Changes to a nanobody against a cyanobacterial pentapeptide repeat protein

The target was a pentapeptide repeat-containing protein from Cyanobacteriota, possibly one domain of it: MDAKEILGLYATGQRNFRLKDLKNLVLSHATLNGADFTGANLSGCDLSYSDLTNANLNWTNLKGSNLTGAHMRGAKMPDGRIHNDRMESANYLGT

The starting binder was a nanobody (VHH): QVQLVESGGGLVQAGDSLRLSCAASGLTFSRYTMGWFRQAPGREREFVASIRRNGSTTYGTDSVKGRFAISRDNAKNTMYLQMNSLKPEDTAVYYCAAIPEGGGLDEDIYWGQGTQVTVSS

Backbone model:
């Protein structure tokens, strides 16, 4: 599945992208609010400046991804915690 | 190193119950979010349930909600999945998974080798 296909499906109302292999995609500046990526492989993705508000990123692989400027308020993060204004996207790159 | 070992699978009849266990070693179990996934033949792997450090739980679909119960015993380094009212569509290999809670976005996800559950009609 490539970036054009994901964005096309999202535009038609699809929100279920669970367990998909989506590695190394360019999804910068994308509208993906409320999308369900539970268990998806998002490694190496460019998600910079994308709208991921209320998205489900639980159990995702985000290694090497770029989340600079992404909007993640209310998103469920890989470990199951809910992202809030006190979390910066870079705070998930440590330990 | 880190090992996750599932057990408790088997062949059962529709309507039966099973309890799966996931024994963890090589990690500080109480610091991890734990989860169950499953894969039926010819289908994509799907999310079944997850349990955080604080005991809060998430279930993957309405079809498992109310029938399955995830739990953890941190003193035994073990996570469980109680599966009640089993249906043939629950037939799958069930995988244990672990991800460190409170870590960065570059954390590894650890996977077990799986245990087979087969539900006859």
């Amino acid at each position: 599945m490539d970036a054009k296909e994901i964005l096309g499906l999202y535009a038609t109302g699809q929100r279920n992208f669970r367990l998909k292999d989506l590695k190394n995609l360019v999804l910068s500046h994308a509208t993906l609010n409320g999308a369900d990526f539970t268990g998806a492989n998002l490694s190496g993705c460019d998600l910079s400046y994308s709208d991921l508000t209320n998205a489900n990123l639980n159990w995702t692989n985000l290694k090497g991804s770029n989340l600079t400027g992404a909007h993640m308020r209310g998103a469920k993060m890989p470990d199951g915690r809910i992202h809030n204004d006190r979390m910066e996207s870079a705070n998930y790159l440590g330990t | 190193q880190v090992q996750l070992v599932e057990s408790g699978g088997g062949l059962v009849q529709a309507g039966d119950s099973l309890r799966l266990s996931c024994a963890a070693s090589g990690l500080t179990f109480s610091r991890y979010t734990m989860g169950w996934f499953r894969q039926a033949p010819g289908r994509e792997r799907e999310f079944v349930a997850s349990i955080r450090r604080n005991g809060s739980t998430t279930y993957g679909t309405d079809s498992v909600k109310g029938r399955f119960a995830i739990s953890r015993d941190n003193a035994k380094n073990t996570m469980y999945l109680q599966m009640n009212s089993l249906k043939p569509e629950d037939t799958a290999v069930y995988y244990c998974a672990a991800i460190p809670e409170g870590g960065g976005l570059d954390e590894d996800i650890y996977w077990g080798q799986g245990t087979q559950v087969t539900v006859s009609s």

The site consisted mostly of loops, including the target's Leu19, Trp59, Lys63, Pro78 and Asp79, along with strand residues such as Arg81 and the helical Tyr92. The nanobody met it with its framework and its three variable loops, CDR1 to CDR3. Numbering runs sequentially along each chain, without an antibody scheme. All structures and effects on binding were computed, not measured.

The first trial made the framework-adjacent CDR2 change Ser50Asp, where the serine lay against the target's Trp59 and hydrogen-bonded to it. Predicted binding was about the same. Aspartate kept both interactions, suggesting that either small polar residue could serve. The starting sequence remained the working design.

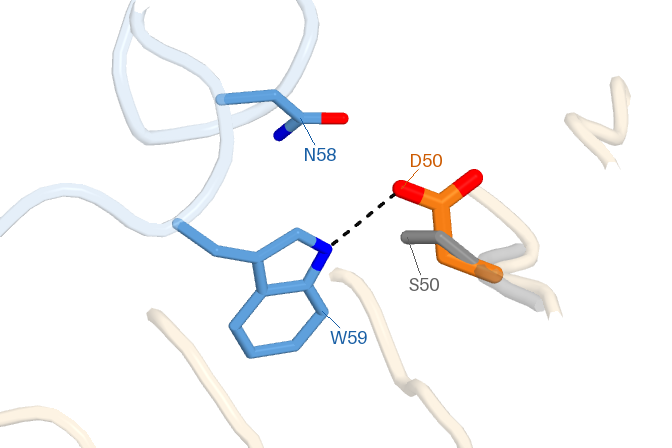
Ser50Asp beside the target's Asn58 and Trp59, with the old side chain gray, the new one orange and the target blue. Dashes in these pictures mark polar contacts in a single prediction; the text follows the consensus of the predictions, so the two can differ.

Glu101Ala shortened a CDR3 side chain that rested on the target's Asp79 and Arg81. The modelled interaction held level, and the change was not kept. Alanine only grazed Asp79, so the glutamate's contacts were apparently dispensable.

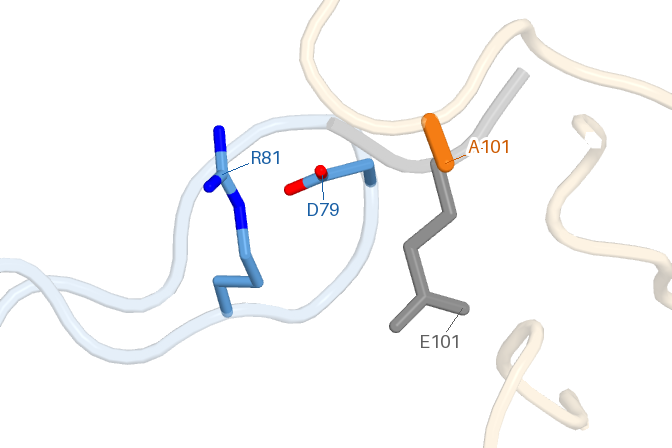
Glu101Ala with the target's Asp79 and Arg81.

Asp106Thr replaced a CDR3 residue that brushed the target's Lys63 and Gly64. There was no clear predicted gain or loss. Threonine settled against Leu62 and Lys63, but the closer contact did not earn it a place.

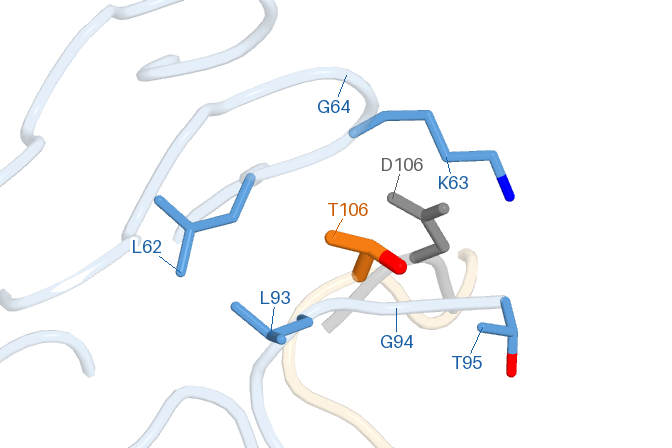
Asp106Thr near the target's Leu62, Lys63 and Gly64.

Gly103Asp added a side chain where CDR3 skimmed the target's Asp79, Arg81 and Tyr92. It was predicted to impair binding severely, and no reliable complex emerged. The loop may need glycine's small size or backbone freedom here.

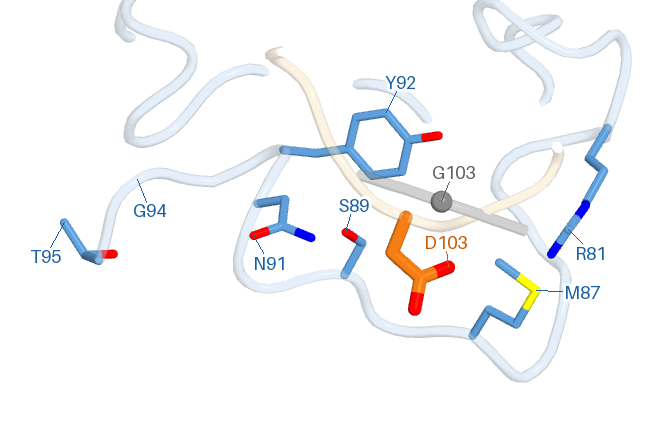
Gly103Asp near the target's Arg81, Asn91 and Tyr92.

Arg52Asp and Gly102Ala came together. In CDR2, Arg52 lay against the target's Gly80 and Arg81, while in CDR3 the backbone of Gly102 hydrogen-bonded to Asp79. The variant was predicted to bind far worse and could not be placed with confidence. A negative charge near Asp79 might have been unfavorable, but neither change was tested alone.

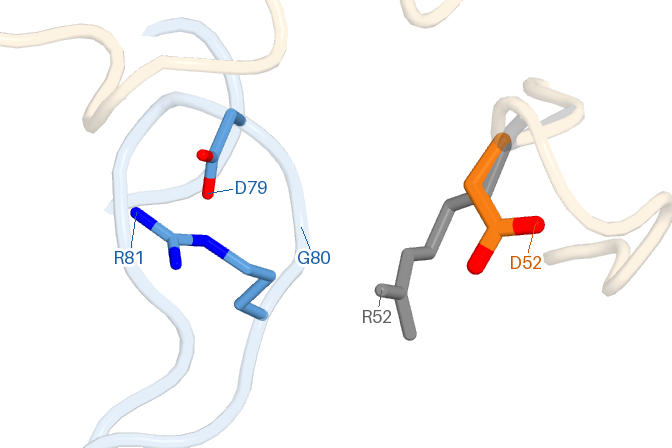
Arg52Asp overlaid on the earlier pose, with the target's Asp79, Gly80 and Arg81.

Glu101Lys reversed the charge beside the target's Asp79 and Arg81. The modelled interaction got weaker. Lysine found no stable partner, and the binder's Thr33 and Ser50 lost their hydrogen bonds to Asp79 and Trp59, respectively. Since alanine had been tolerated, the added positive charge near Arg81 was a likelier cause than the missing glutamate.

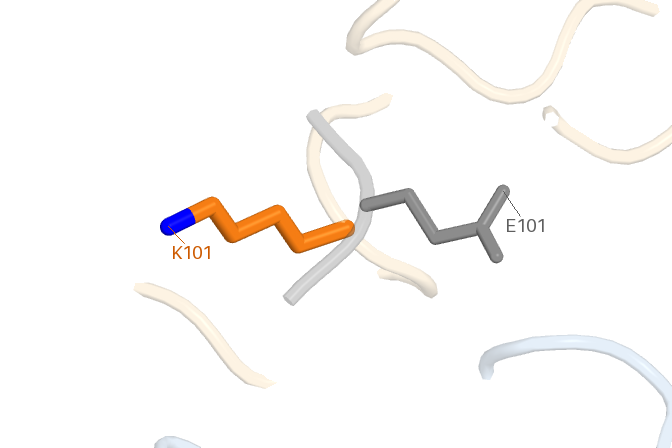
Glu101Lys, with the old binder overlaid on the new pose and no target residue close enough to draw.

Gly103Pro, Asp108Leu and Ile109Lys altered CDR3 together. Gly103 had lightly touched the target around Arg81, Asp108 formed a salt bridge with Lys63, and Ile109 leaned on Trp59. The result was a predicted loss. Proline made only glancing contacts, leucine made no lasting ones, and lysine hydrogen-bonded to the Trp59 backbone. Losing the salt bridge, losing nonpolar contact and stiffening the loop could each have contributed.

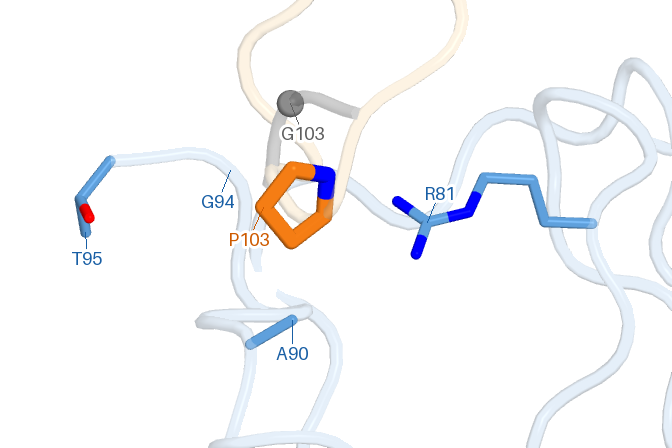
Gly103Pro near the target's Arg81, Ala90 and Gly94.

The next trial combined Arg52Lys, Pro100Arg and Gly102Ser. Arg52 sat against the target's Gly80 and Arg81, CDR3's Pro100 grazed Asp79, and Gly102 bonded to Asp79 through its backbone. The variant was far inferior by the score. With no dependable pose, contacts could not explain why.

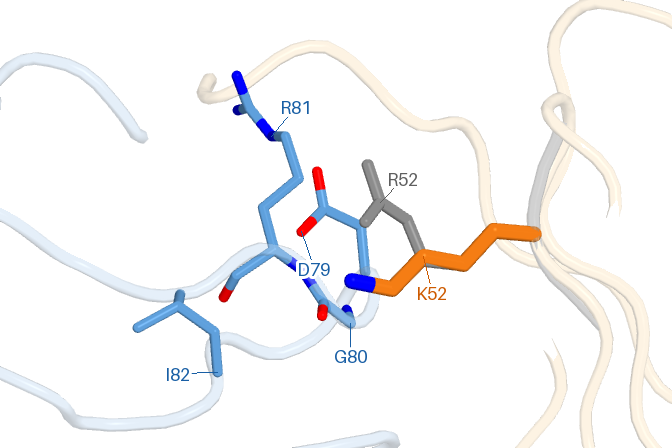
Arg52Lys overlaid on the earlier pose, with the target's Asp79, Gly80, Arg81 and Ile82.

Ser50Asp returned alongside Gly104Pro and Leu105Met in CDR3. Ser50 bonded to the target's Trp59, Gly104 brushed Asn91, and Leu105 rested among Leu62, Pro78, Tyr92 and Leu93. The set was predicted to improve binding and became the working design. Asp50 kept the Trp59 bond, and Pro104 had no consistent contact. Met105 left Leu93 but also reached Leu67, Met72 and Met77, while the binder's Gly103 and Asp106 gained backbone hydrogen bonds to Arg81 and Lys63, respectively. Ser50Asp had been neutral alone, so the benefit plausibly came from flexible methionine fitting the hydrophobic pocket, proline shaping the loop, or both.

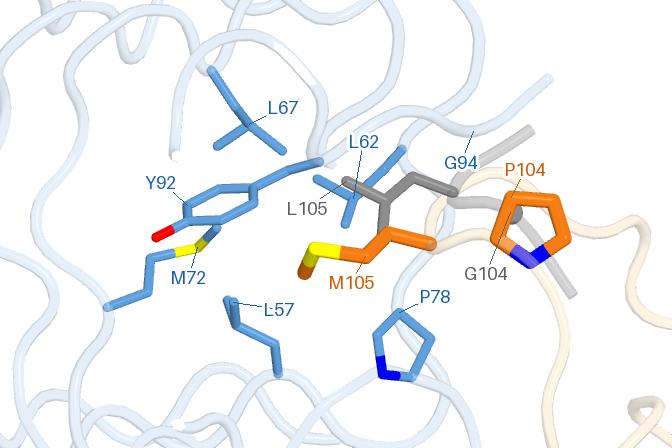
Leu105Met and Gly104Pro with the target's Leu62, Leu67, Met72, Pro78 and Tyr92.

Ala97Val, Met105Leu and Asp106Trp followed in CDR3. Ala97 touched the target's Trp59, Met105 occupied the pocket, and Asp106 had its backbone bond to Lys63. This design was predicted to bind worse. Valine still met Trp59, and tryptophan lay against Lys63 and Leu93 without the bond. Leucine gained a backbone bond to Tyr92 but missed Leu62, Leu67 and Met72. A less fully occupied pocket was one possible cause.

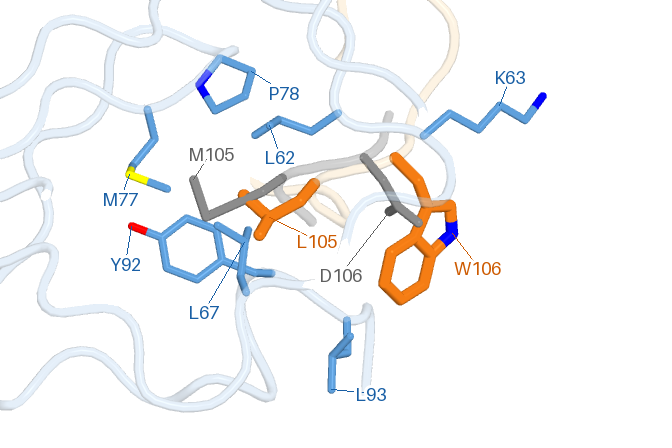
Met105Leu and Asp106Trp with the target's Leu62, Lys63, Leu67, Tyr92 and Leu93.

Thr33Lys in CDR1 was joined by Ile99Phe and Asp108Gly in CDR3. Thr33 touched the target's Trp59 and bonded to the Asp79 backbone, Ile99 lay against Trp59, Pro78 and Asp79, and Asp108 paired with Lys63. The modelled interaction weakened. Lysine bonded to Asn58 and the Pro78 backbone, and phenylalanine kept isoleucine's partners. However, the salt bridge disappeared, as did backbone bonds from the binder's Gly60, Gly103 and Asp106. Those losses may have outweighed the new contacts.

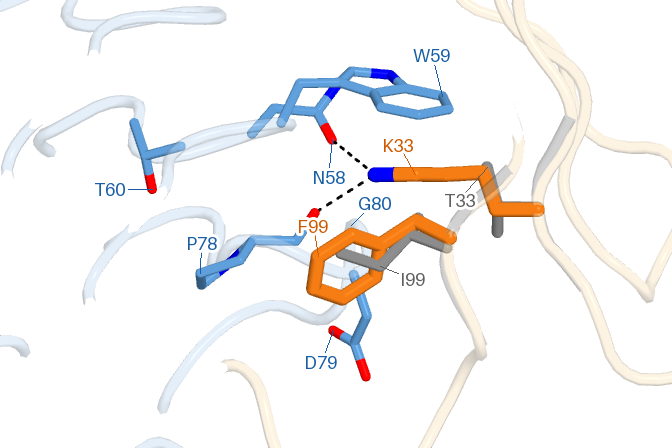
Thr33Lys and Ile99Phe with the target's Asn58, Trp59, Pro78 and Asp79.

Gly35Tyr and Gly103Lys replaced a CDR1 glycine just touching the target's Trp59 and the CDR3 glycine bonded to Arg81. The predicted loss was large, and the complex was left uncertain. Tyrosine may have crowded Trp59, though trouble at the binder's position 103 would also fit the earlier aspartate and proline results.

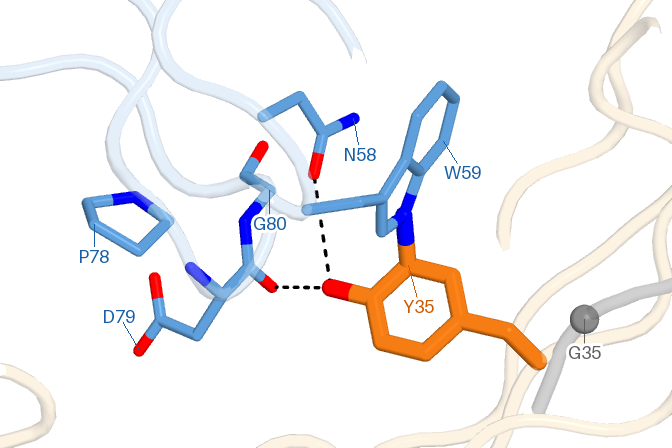
Gly35Tyr near the target's Asn58, Trp59 and Asp79.

Thr58Trp enlarged a CDR2 residue that by then only skimmed the target's Lys76. The modelled interaction got stronger, and the change was carried forward. Tryptophan spread against the target's Arg18, Thr38 and Asn58, and the binder's Arg52 gained a hydrogen bond to the Gly80 backbone. The broad ring probably covered surface that threonine could not reach.

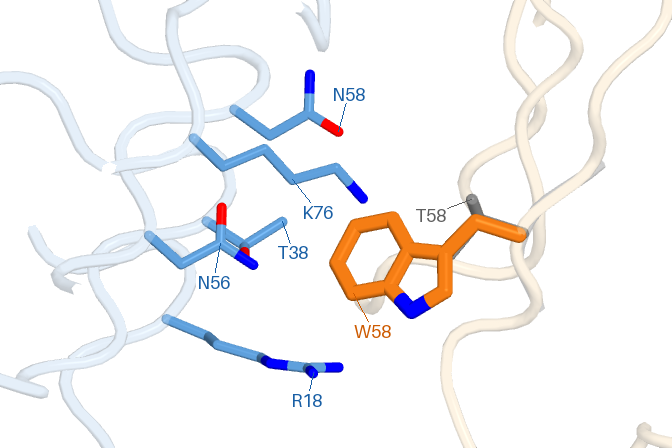
Thr58Trp with the target's Arg18, Thr38, Asn58 and Lys76.

Thr33Ala and Pro100Tyr came next. Thr33 still touched the target's Trp59 and bonded to the Asp79 backbone, while Pro100 was at the fringe of Asp79. The pair was superior by the score and entered the working design. Alanine only brushed Trp59 and Asp79, and tyrosine only brushed Asp79, so the contacts did not explain the gain.

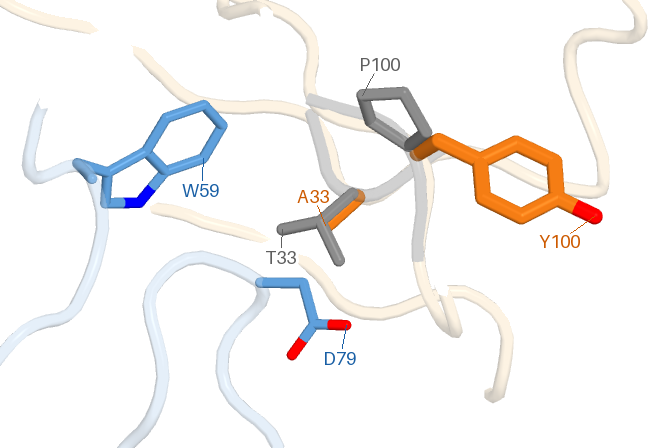
Thr33Ala and Pro100Tyr with the target's Trp59 and Asp79.

Trp58Asp removed the ring lying against the target's Arg18 and Thr38. Predicted binding was essentially unchanged, and tryptophan stayed. Aspartate formed a salt bridge with Lys76, which apparently made up for the lost surface contact.

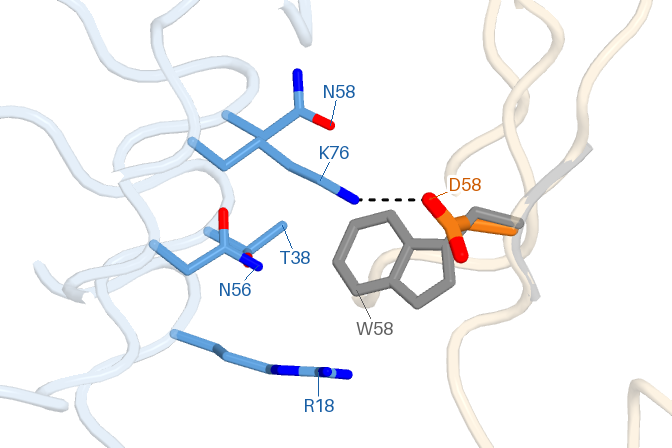
Trp58Asp with the target's Arg18, Thr38 and Lys76.

Asp50Phe and Ile99Val changed two neighbors of the target's Trp59. Asp50 hydrogen-bonded to it, and Ile99 spanned it, Pro78 and Asp79. They were predicted to impair binding greatly, leaving no trustworthy pose. Phenylalanine is bulky and cannot make the bond shared by serine and aspartate, although the shorter valine may also have mattered.

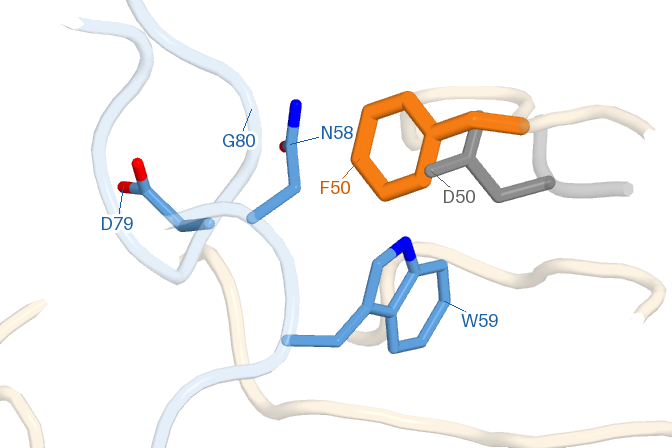
Asp50Phe near the target's Asn58, Trp59 and Asp79.

Glu101Arg replaced the glutamate that now rested on the target's Asp79 alone. The variant was predicted to bind much worse, and its placement was unresolved. Together with the lysine and alanine results, this suggested that a long, positive side chain fits poorly here, despite the acidic neighbor.

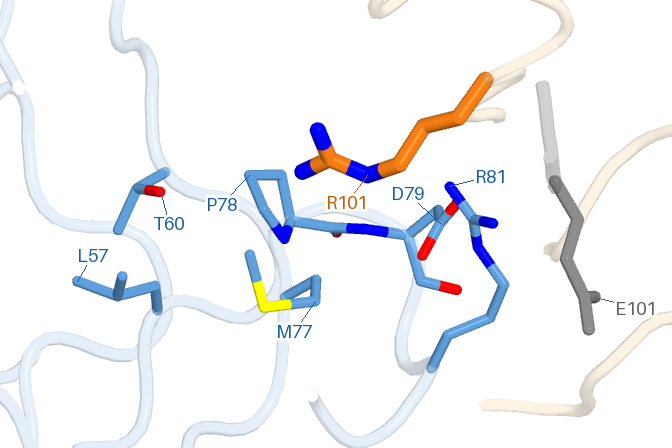
Glu101Arg overlaid on the earlier pose, with the target's Pro78, Asp79 and Arg81.

Arg52Lys, Tyr100Arg and Gly102Ala were tried together. Arg52 touched the target's Gly80, Tyr100 grazed Asp79, and Gly102 had its backbone bond to Asp79. The outcome was a predicted loss. Each replacement kept the corresponding contact, and the binder's Glu101 came away from Asp79. That small difference offered little explanation, and no single change could be blamed.

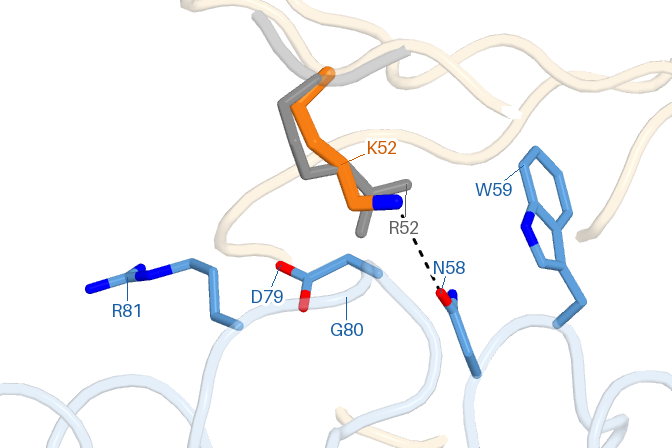
Arg52Lys near the target's Asp79, Gly80 and Arg81.

The best design carried Thr33Ala, Ser50Asp, Thr58Trp, Pro100Tyr, Gly104Pro and Leu105Met. It was predicted to bind far better than the start, with a confidently modelled interface.

Its sequence was: QVQLVESGGGLVQAGDSLRLSCAASGLTFSRYAMGWFRQAPGREREFVADIRRNGSTWYGTDSVKGRFAISRDNAKNTMYLQMNSLKPEDTAVYYCAAIYEGGPMDEDIYWGQGTQVTVSS

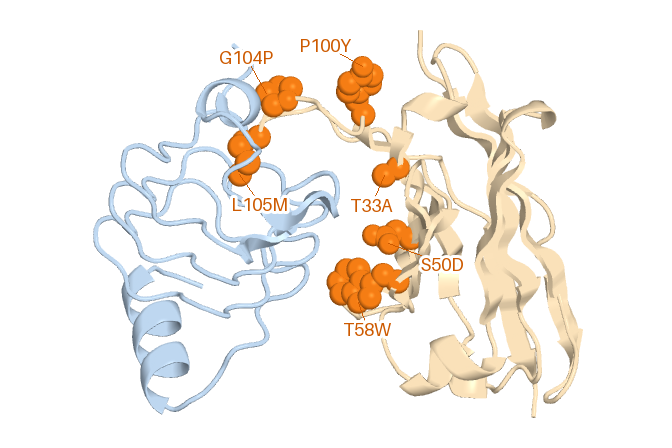
The final complex, with the target pale blue, the binder pale orange and side chains differing from the start as orange spheres.

Overall, the predictions favored surrounding the target's Trp59 with the binder's nonpolar Phe37, Phe47, Ala97, Ile99 and Ile109, plus a small hydrogen-bonding residue at 50. The best design had methionine at 105 in the pocket formed by the target's Leu62, Leu67, Met77, Pro78 and Tyr92, with proline at 104, though these were never tested singly. Binder position 58 accepted either a tryptophan against Arg18 and Thr38 or an aspartate paired with Lys76. The binder's acidic Glu44 and Asp108 formed salt bridges with Lys20 and Lys63, and the backbones of its Gly102 and Gly103 bonded to Asp79 and Arg81.

The predictions argued most directly against lysine or arginine at binder position 101 and against replacing Gly103. Bulky residues at 35 or 50, and replacements of Arg52, Gly102 or Asp108, also accompanied predicted losses, but only in combination with other changes.